A tyrosine on a loop of [ribosomal protein bS18]-alanine N-acetyltransferase, an enzyme from Eubacteriales, formed a landmark at this binding site, where it met side chains from two helices of a 91-residue minibinder. All structures and binding effects described here were predicted by a model, and experiments might tell a different story.

The target sequence: MPLIRPMCLEDLTEITYWEPILFGLSAWSREDYEQEMTENPFSHYFIAEVDGRIAGYLGVYLAYEHAEILTLATIPDYQRQGIARSLLHHAFDLARQAGCQVMSLEVRQSNQRAIALYQSEGFARVAVRKNYYADHEHADLMIKEMRENG

The starting binder sequence: MRERERESDEDDEEEEEFYDEFRKLREEILFADTKEELIKVLKKLLKVFVEILQFAEENGVDASELIRIVLQLLYWLKRRMRGMDDRKKNR

Folding the sequences together gives this model.
């Protein structure tokens, strides 16, 4: 079970090392993270730790009655150990506590593993954002309806 | 204290209209495909903001929660517009 904690600026050295490895041309810069963490009161970033090491990270945006996954990543050595699912459940808890009715995300249509995870957690595709990524790949816009105990 | 303002049922209905408008704007932000569509949503949101200020003045009420929601939607619009410039996409 990972320990989930807020991201801090000191984490960004390691996070920005993994960004191009995990996201390629879609990688965020250190400045992007710094701006989000210091200038946007509605963006929330978290670290999953295993044995004191960063195993994954999450960004969530809380809008009015709507939550958005900004980023969800698992460090390669920790993949397929439930880290992404744990981070998603943390995002669900945040969204429910904030009174959100829905959660949305964008995912590359080619990322079948992530799509399968999201579908297993109650997300469904509702639209396509054409040419969403820099390489012109489409994104699926996926939505989960947030329900308390039911 | 606030429950002593003029016709409370009418205030509740007008206030509820703001929340309904926020829900419409939220959907428009989510499903917009172009920066031009987002600019149209921004204009609607600014109009709602002005209406909130007028409502607060007319009824002598604290509009802090409504204004907070306007800020939530404004920052979200900002993010969506930056994403359309191919600089920063959600992953």
């Amino acid at each position: 079970m990972p320990l989930i904690r807020p991201m801090c600026l000191e984490d960004l050295t390691e996070i920005t090392y993994w960004e191009p490895i995990l996201f390629g041309l879609s990688a965020w810069s250190r400045e992007d993270y710094e701006q989000e963490m210091t200038e946007n009161p509605f963006s929330h970033y978290f670290i999953a730790e295993v044995d004191g090491r960063i195993a994954g990270y999450l960004g969530v945006y809380l809008a009015y009655e709507h939550a958005e996954i900004l980023t969800l990543a698992t460090i390669p050595d920790y993949q397929r150990q439930g880290i992404a699912r744990s981070l998603l459940h943390h995002a669900f808890d945040l969204a429910r506590q904030a009174g959100c009715q829905v959660m949305s995300l964008e995912v590359r249509q080619s990322n079948q593993r992530a799509i399968a995870l999201y579908q297993s957690e109650g997300f469904a595709r509702v639209a396509v954002r054409k040419n969403y990524y820099a390489d012109h790949e489409h994104a699926d816009l996926m939505i989960k309806e947030m329900r308390e105990n039911g | 204290m606030r429950e002593r303002e003029r016709e409370s049922d009418e205030d509740d209905e007008e206030e509820e209209e703001f929340y309904d408008e926020f829900r419409k704007l939220r959907e428009e932000i989510l499903f917009a495909d172009t920066k031009e569509e987002l600019i149209k949503v921004l204009k609607k949101l600014l109009k709602v903001f002005v209406e909130i200020l007028q409502f607060a003045e007319e009824n002598g009420v604290d509009a802090s929660e409504l204004i907070r929601i306007v800020l939530q939607l404004l920052y979200w619009l900002k993010r969506r517009m930056r994403g359309m410039d191919d600089r920063k996409k959600n992953r």

That tyrosine was the target's Y64. The binder's first helix lay against it and reached toward the target's L141, its third helix crossed the target's F42 and Y61, and its C-terminal tail extended to the target's W28 and Y132. Each candidate carried one substitution in the binder and was compared with the parent sequence, meaning the best design up to that point.

Y19F, in the first helix, was predicted to be neutral. Both rings rested against target Y64, so the hydroxyl that distinguishes tyrosine from phenylalanine appeared to add little. The parent sequence stayed as it was.

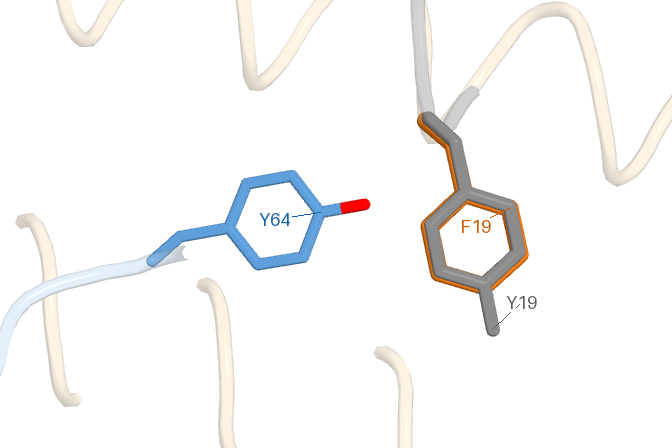
Y19F beside target Y64, with the old side chain in gray, the new one in orange and target residues in blue. Dashes in these pictures mark polar contacts in a single prediction; some don't hold up in repeat predictions, and the text doesn't count them.

W76R, in the third helix, gave a predicted loss and was dropped. The tryptophan had lain against target Y61, A63 and H66, with hydrogen bonds to Y61 and E68. Arginine formed a salt bridge with target E68 and hydrogen-bonded to H66, but gave up the A63 contact and the bond to Y61. A broad, rigid ring probably filled this partly aromatic surface better than a flexible charged chain, even one with an acidic partner.

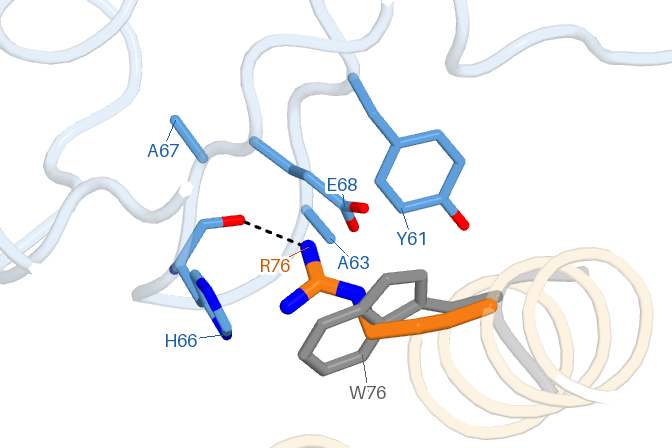
W76R with target Y61, A63, H66, A67 and E68.

L71R, also in the third helix, was predicted to be harmless. Arginine leaned on target F42 as leucine had, plausibly using the hydrocarbon part of its side chain. With no advantage to show, it was not kept.

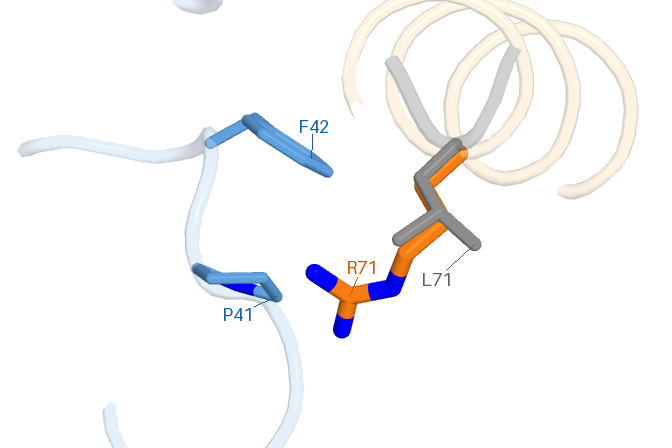
L71R near target P41 and F42.

The tail substitution K88R was computed to be neutral. Lysine had touched target W28 and D32, and arginine preserved those contacts while adding a salt bridge to D32. An exposed charge pair competes with water, which may explain why it brought no benefit. Lysine stayed.

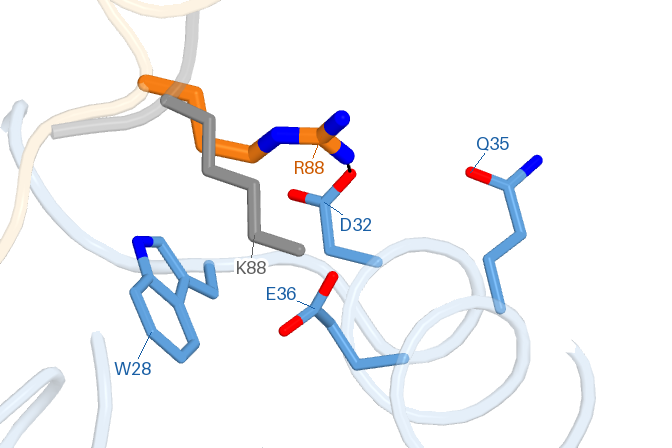
K88R with target W28, D32, Q35 and E36.

For I69V, in the third helix, the predicted effect was negligible. Valine is a carbon smaller than isoleucine but still reached target Y64, suggesting that either branched hydrophobic residue would serve. The parent sequence kept isoleucine.

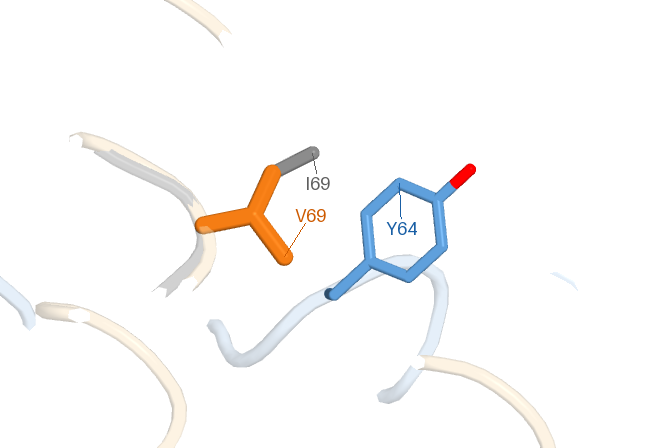
I69V next to target Y64.

F22I, in the first helix, brought neither a predicted gain nor a loss. Isoleucine took over the ring's contact with target Y64, and elsewhere binder R82 picked up a hydrogen bond to target Q35. Position 22 apparently did not need to be aromatic, but the substitution was not adopted.

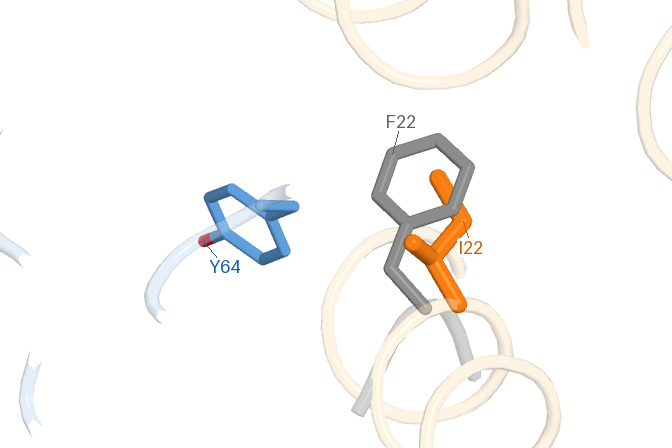
F22I next to target Y64.

R87G, in the tail, was predicted to be beneficial. Neither arginine nor glycine had a steady contact with the target. Some contacts even disappeared, including those of binder R79 with target Y61 and binder K88 with target D32, along with a hydrogen bond from the backbone of binder N90 to target Y132. The contacts therefore did not explain the result. Glycine can adopt backbone angles that other residues find difficult, so it may have helped the tail settle. This candidate became the parent sequence.

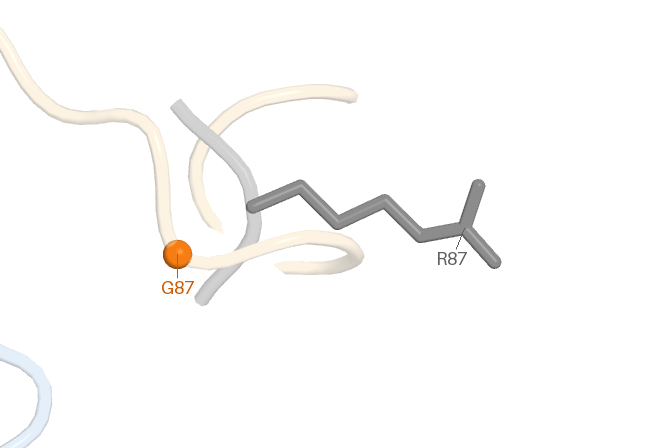
R87G, with no target residue close enough to be drawn.

R26Q, in the first helix, was predicted to be neutral. Arginine had made a salt bridge with target E65, hydrogen-bonded to the backbone of Y64 and touched H66. Glutamine instead lay against target E65 and bonded to its backbone, while binder L30 gained contact with target I143. The charge seemed dispensable when another polar group could engage the loop. Arginine was retained.

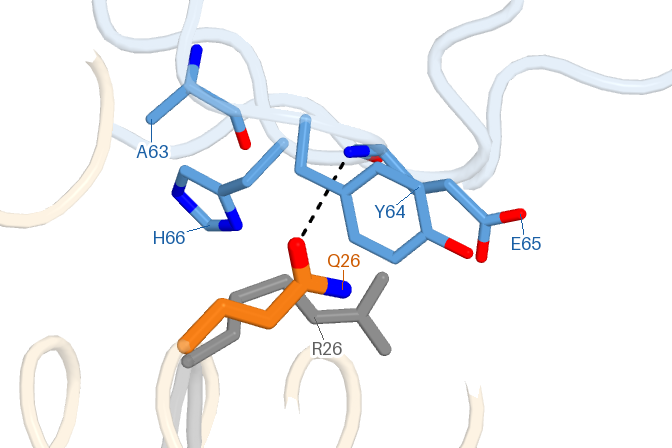
R26Q along target A63, Y64, E65 and H66.

Y75L, in the third helix, was computed to be harmless. Tyrosine had covered target N40, P41 and F42, whereas leucine reached N40 and F42 but missed the proline. A smaller nonpolar side chain appeared sufficient for this patch, though it did not replace tyrosine in the parent sequence.

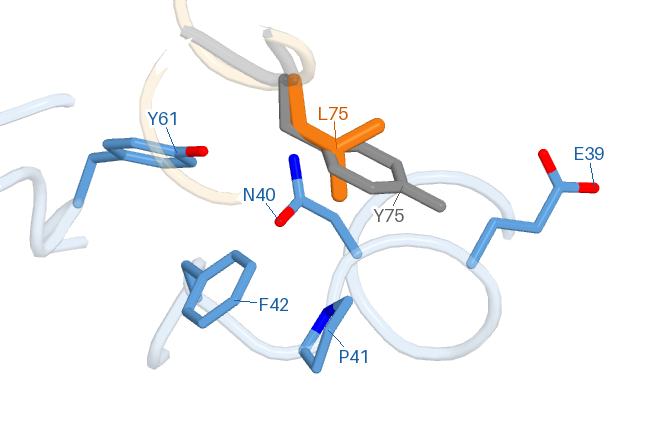
Y75L with target E39, N40, P41, F42 and Y61.

The predicted effect of N90W, in the tail, was negative. Asparagine had hydrogen-bonded to target E68 and E106 while touching L70. Tryptophan lost all of these, instead resting against target Y132 and bonding through its backbone to S26. The disturbance spread, as binder K88 left target W28 and binder R79 lost contact with target E36. A compact amide probably suited the space by the glutamates, where a bulky ring could not reproduce its bonds. The candidate was discarded.

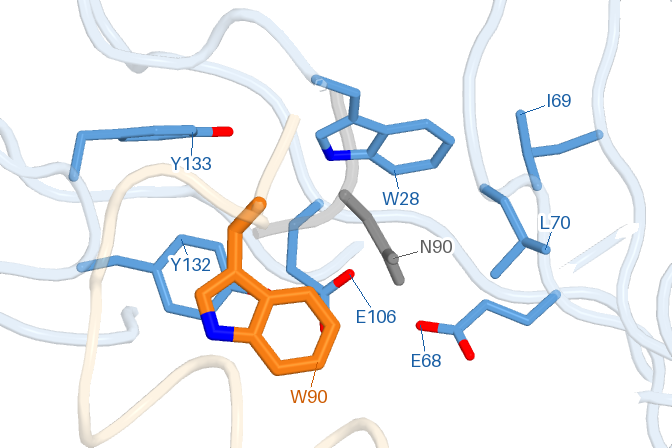
N90W with target W28, E68, I69, L70, E106, Y132 and Y133.

K89N, one position earlier in the tail, made no appreciable predicted difference. Like lysine, asparagine bonded to target W28 through its own backbone, and both touched Y132 and bonded to that residue's backbone. Contact with target Y133 was lost, as was a salt bridge between binder D33 and target R129. The preserved hydrogen bonds may have mattered more than side-chain length or charge. Lysine remained in place.

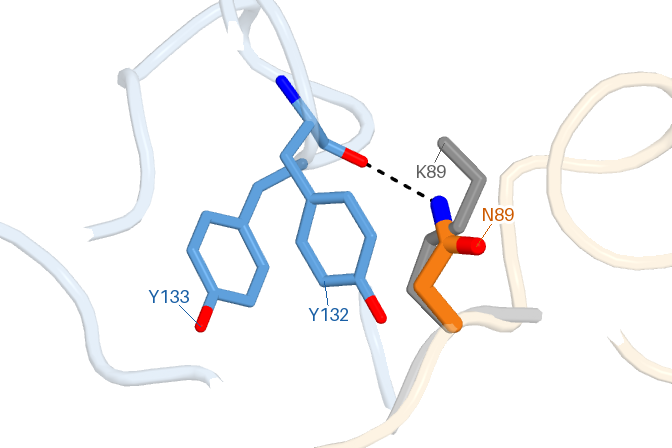
K89N beside target Y132 and Y133.

L71A was predicted to be neutral and was not carried forward. Even alanine's methyl group stayed in contact with target F42. Since leucine, arginine and alanine all fared alike, this third-helix position seemed to place little demand on size or charge.

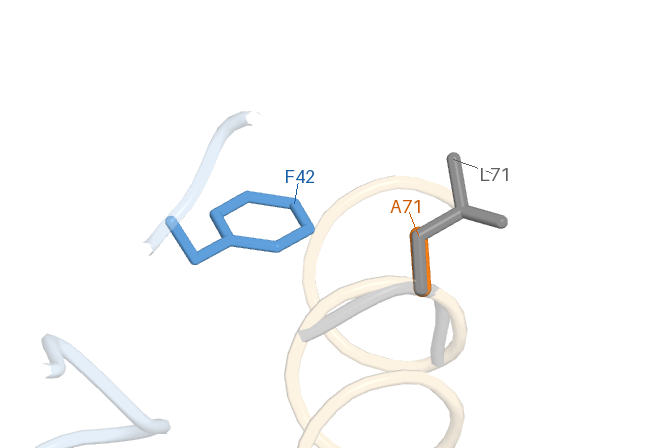
L71A beside target F42.

R23K, in the first helix, was computed to be harmless. Arginine had rested on target Y64, hydrogen-bonded to it and formed a salt bridge with E65, while lysine only grazed those residues. Interactions that looked valuable in the structure thus seemed to contribute little. The parent sequence was unchanged.

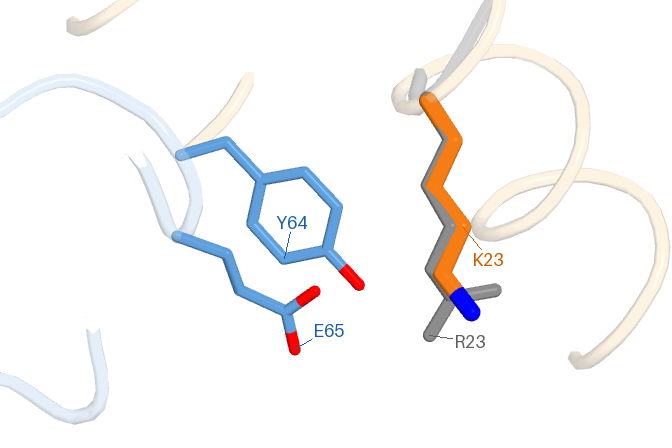
R23K near target Y64 and E65.

R91E, at the very end of the binder, was predicted to be deleterious. Arginine had nestled among target F23, S26 and W28, forming a salt bridge with E19 and hydrogen bonds to Y33, T71 and the backbone of S26. Its own backbone had paired with that of target L70 and L72. Glutamate abandoned this whole network and made only faint contact with target V107 and N111. A shorter, negative side chain was probably unable to anchor the tail in a pocket containing an acidic residue, and the substitution was rejected.

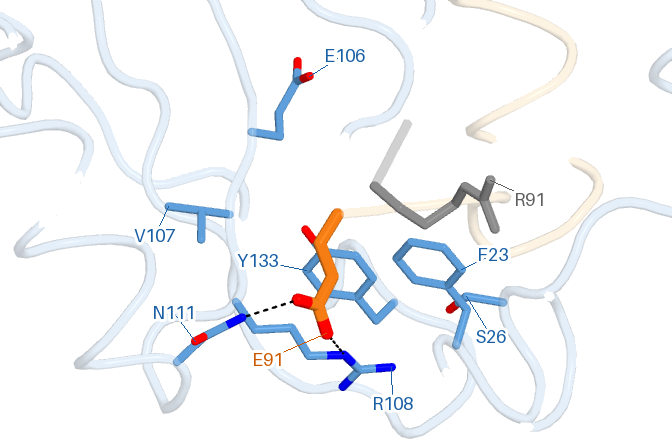
R91E with target F23, S26, E106, V107, R108, N111 and Y133.

For R68H, in the third helix, the predicted effect was neutral. Arginine had only brushed target F42, and histidine made fuller contact with it. As at binder position 71, changing what faced this phenylalanine seemed to matter little, so arginine stayed.

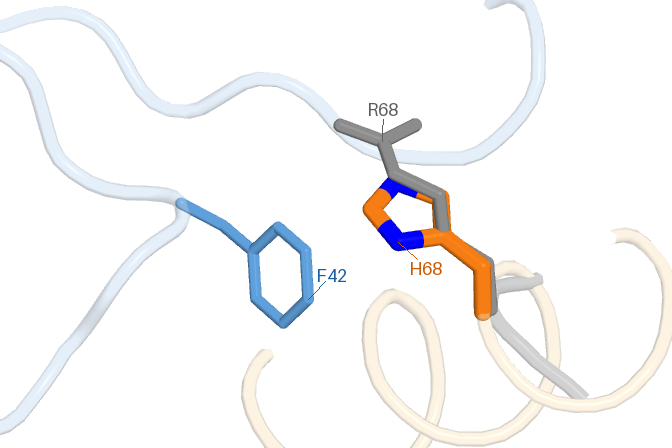
R68H beside target F42.

Y75F was predicted to be harmless but was not retained. Phenylalanine covered target N40, P41 and F42 just as tyrosine had. Together with the leucine result, this suggested that nonpolar contact was enough at position 75, with neither the hydroxyl nor the ring required.

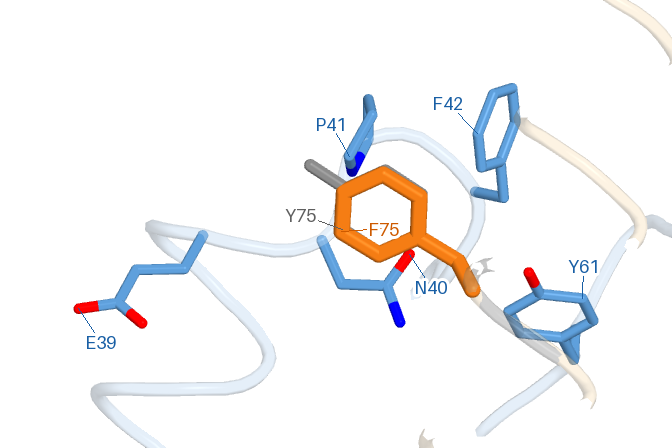
Y75F with target E39, N40, P41, F42 and Y61.

L73F, in the third helix, gave a predicted gain and was carried forward. Leucine had scarcely reached target Y64, whereas phenylalanine settled against both A63 and Y64. Binder Q72 gained a hydrogen bond to the backbone of target Y64, and binder L30 reached target I143. In exchange, binder R23 no longer rested on the tyrosine, and binder R26 lost its salt bridge to target E65 and its bond to the Y64 backbone. The larger ring probably filled space that leucine had left open, outweighing those losses.

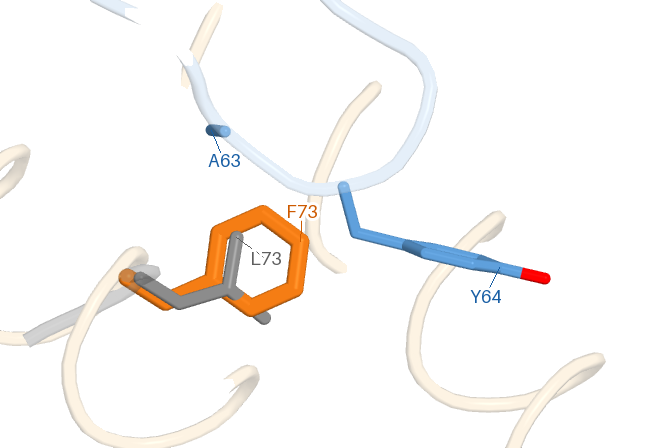
L73F with target A63 and Y64.

The best design overall combined R87G and L73F. Its predicted gain over the starting binder was large, and its interface was modelled with confidence.

The final binder sequence: MRERERESDEDDEEEEEFYDEFRKLREEILFADTKEELIKVLKKLLKVFVEILQFAEENGVDASELIRIVLQFLYWLKRRMRGMDDGKKNR

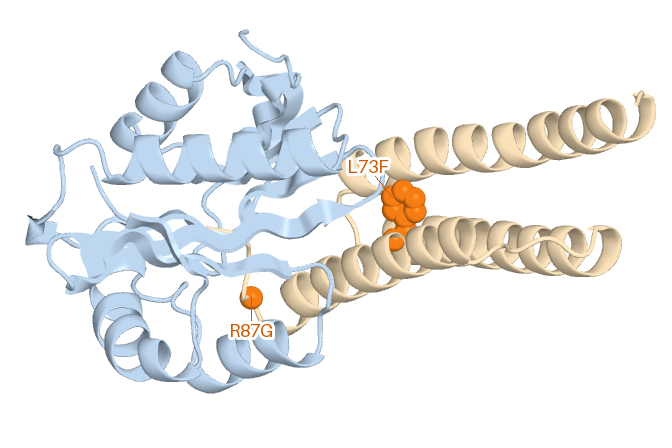
The final complex, with the target in pale blue, the binder in pale orange and the side chains that differ from the start as orange spheres.

For this target, the predictions favored a binder anchored by both its third helix and its tail. In the helix, they favored large aromatic side chains: F73 against target A63 and Y64, and W76 across target Y61, A63 and H66. In the tail, they favored the small polar N90 by target E68 and E106, and the long, positive R91 in the pocket containing target E19 and W28. Glycine was preferred to arginine at binder position 87, possibly for its flexibility. Binder L30, F31, Q72 and R79 also lay in the interface, but their requirements went untested.

The other positions tested were more forgiving. Binder positions 19, 22, 69 and 75 accepted alternative hydrophobic residues, while 23, 26, 68, 71, 88 and 89 tolerated every replacement tried, and adding or removing a salt bridge there made little predicted difference. What the predictions advised against was trading the ring at 76 for arginine, putting a bulky ring at 90, or reversing the charge at 91.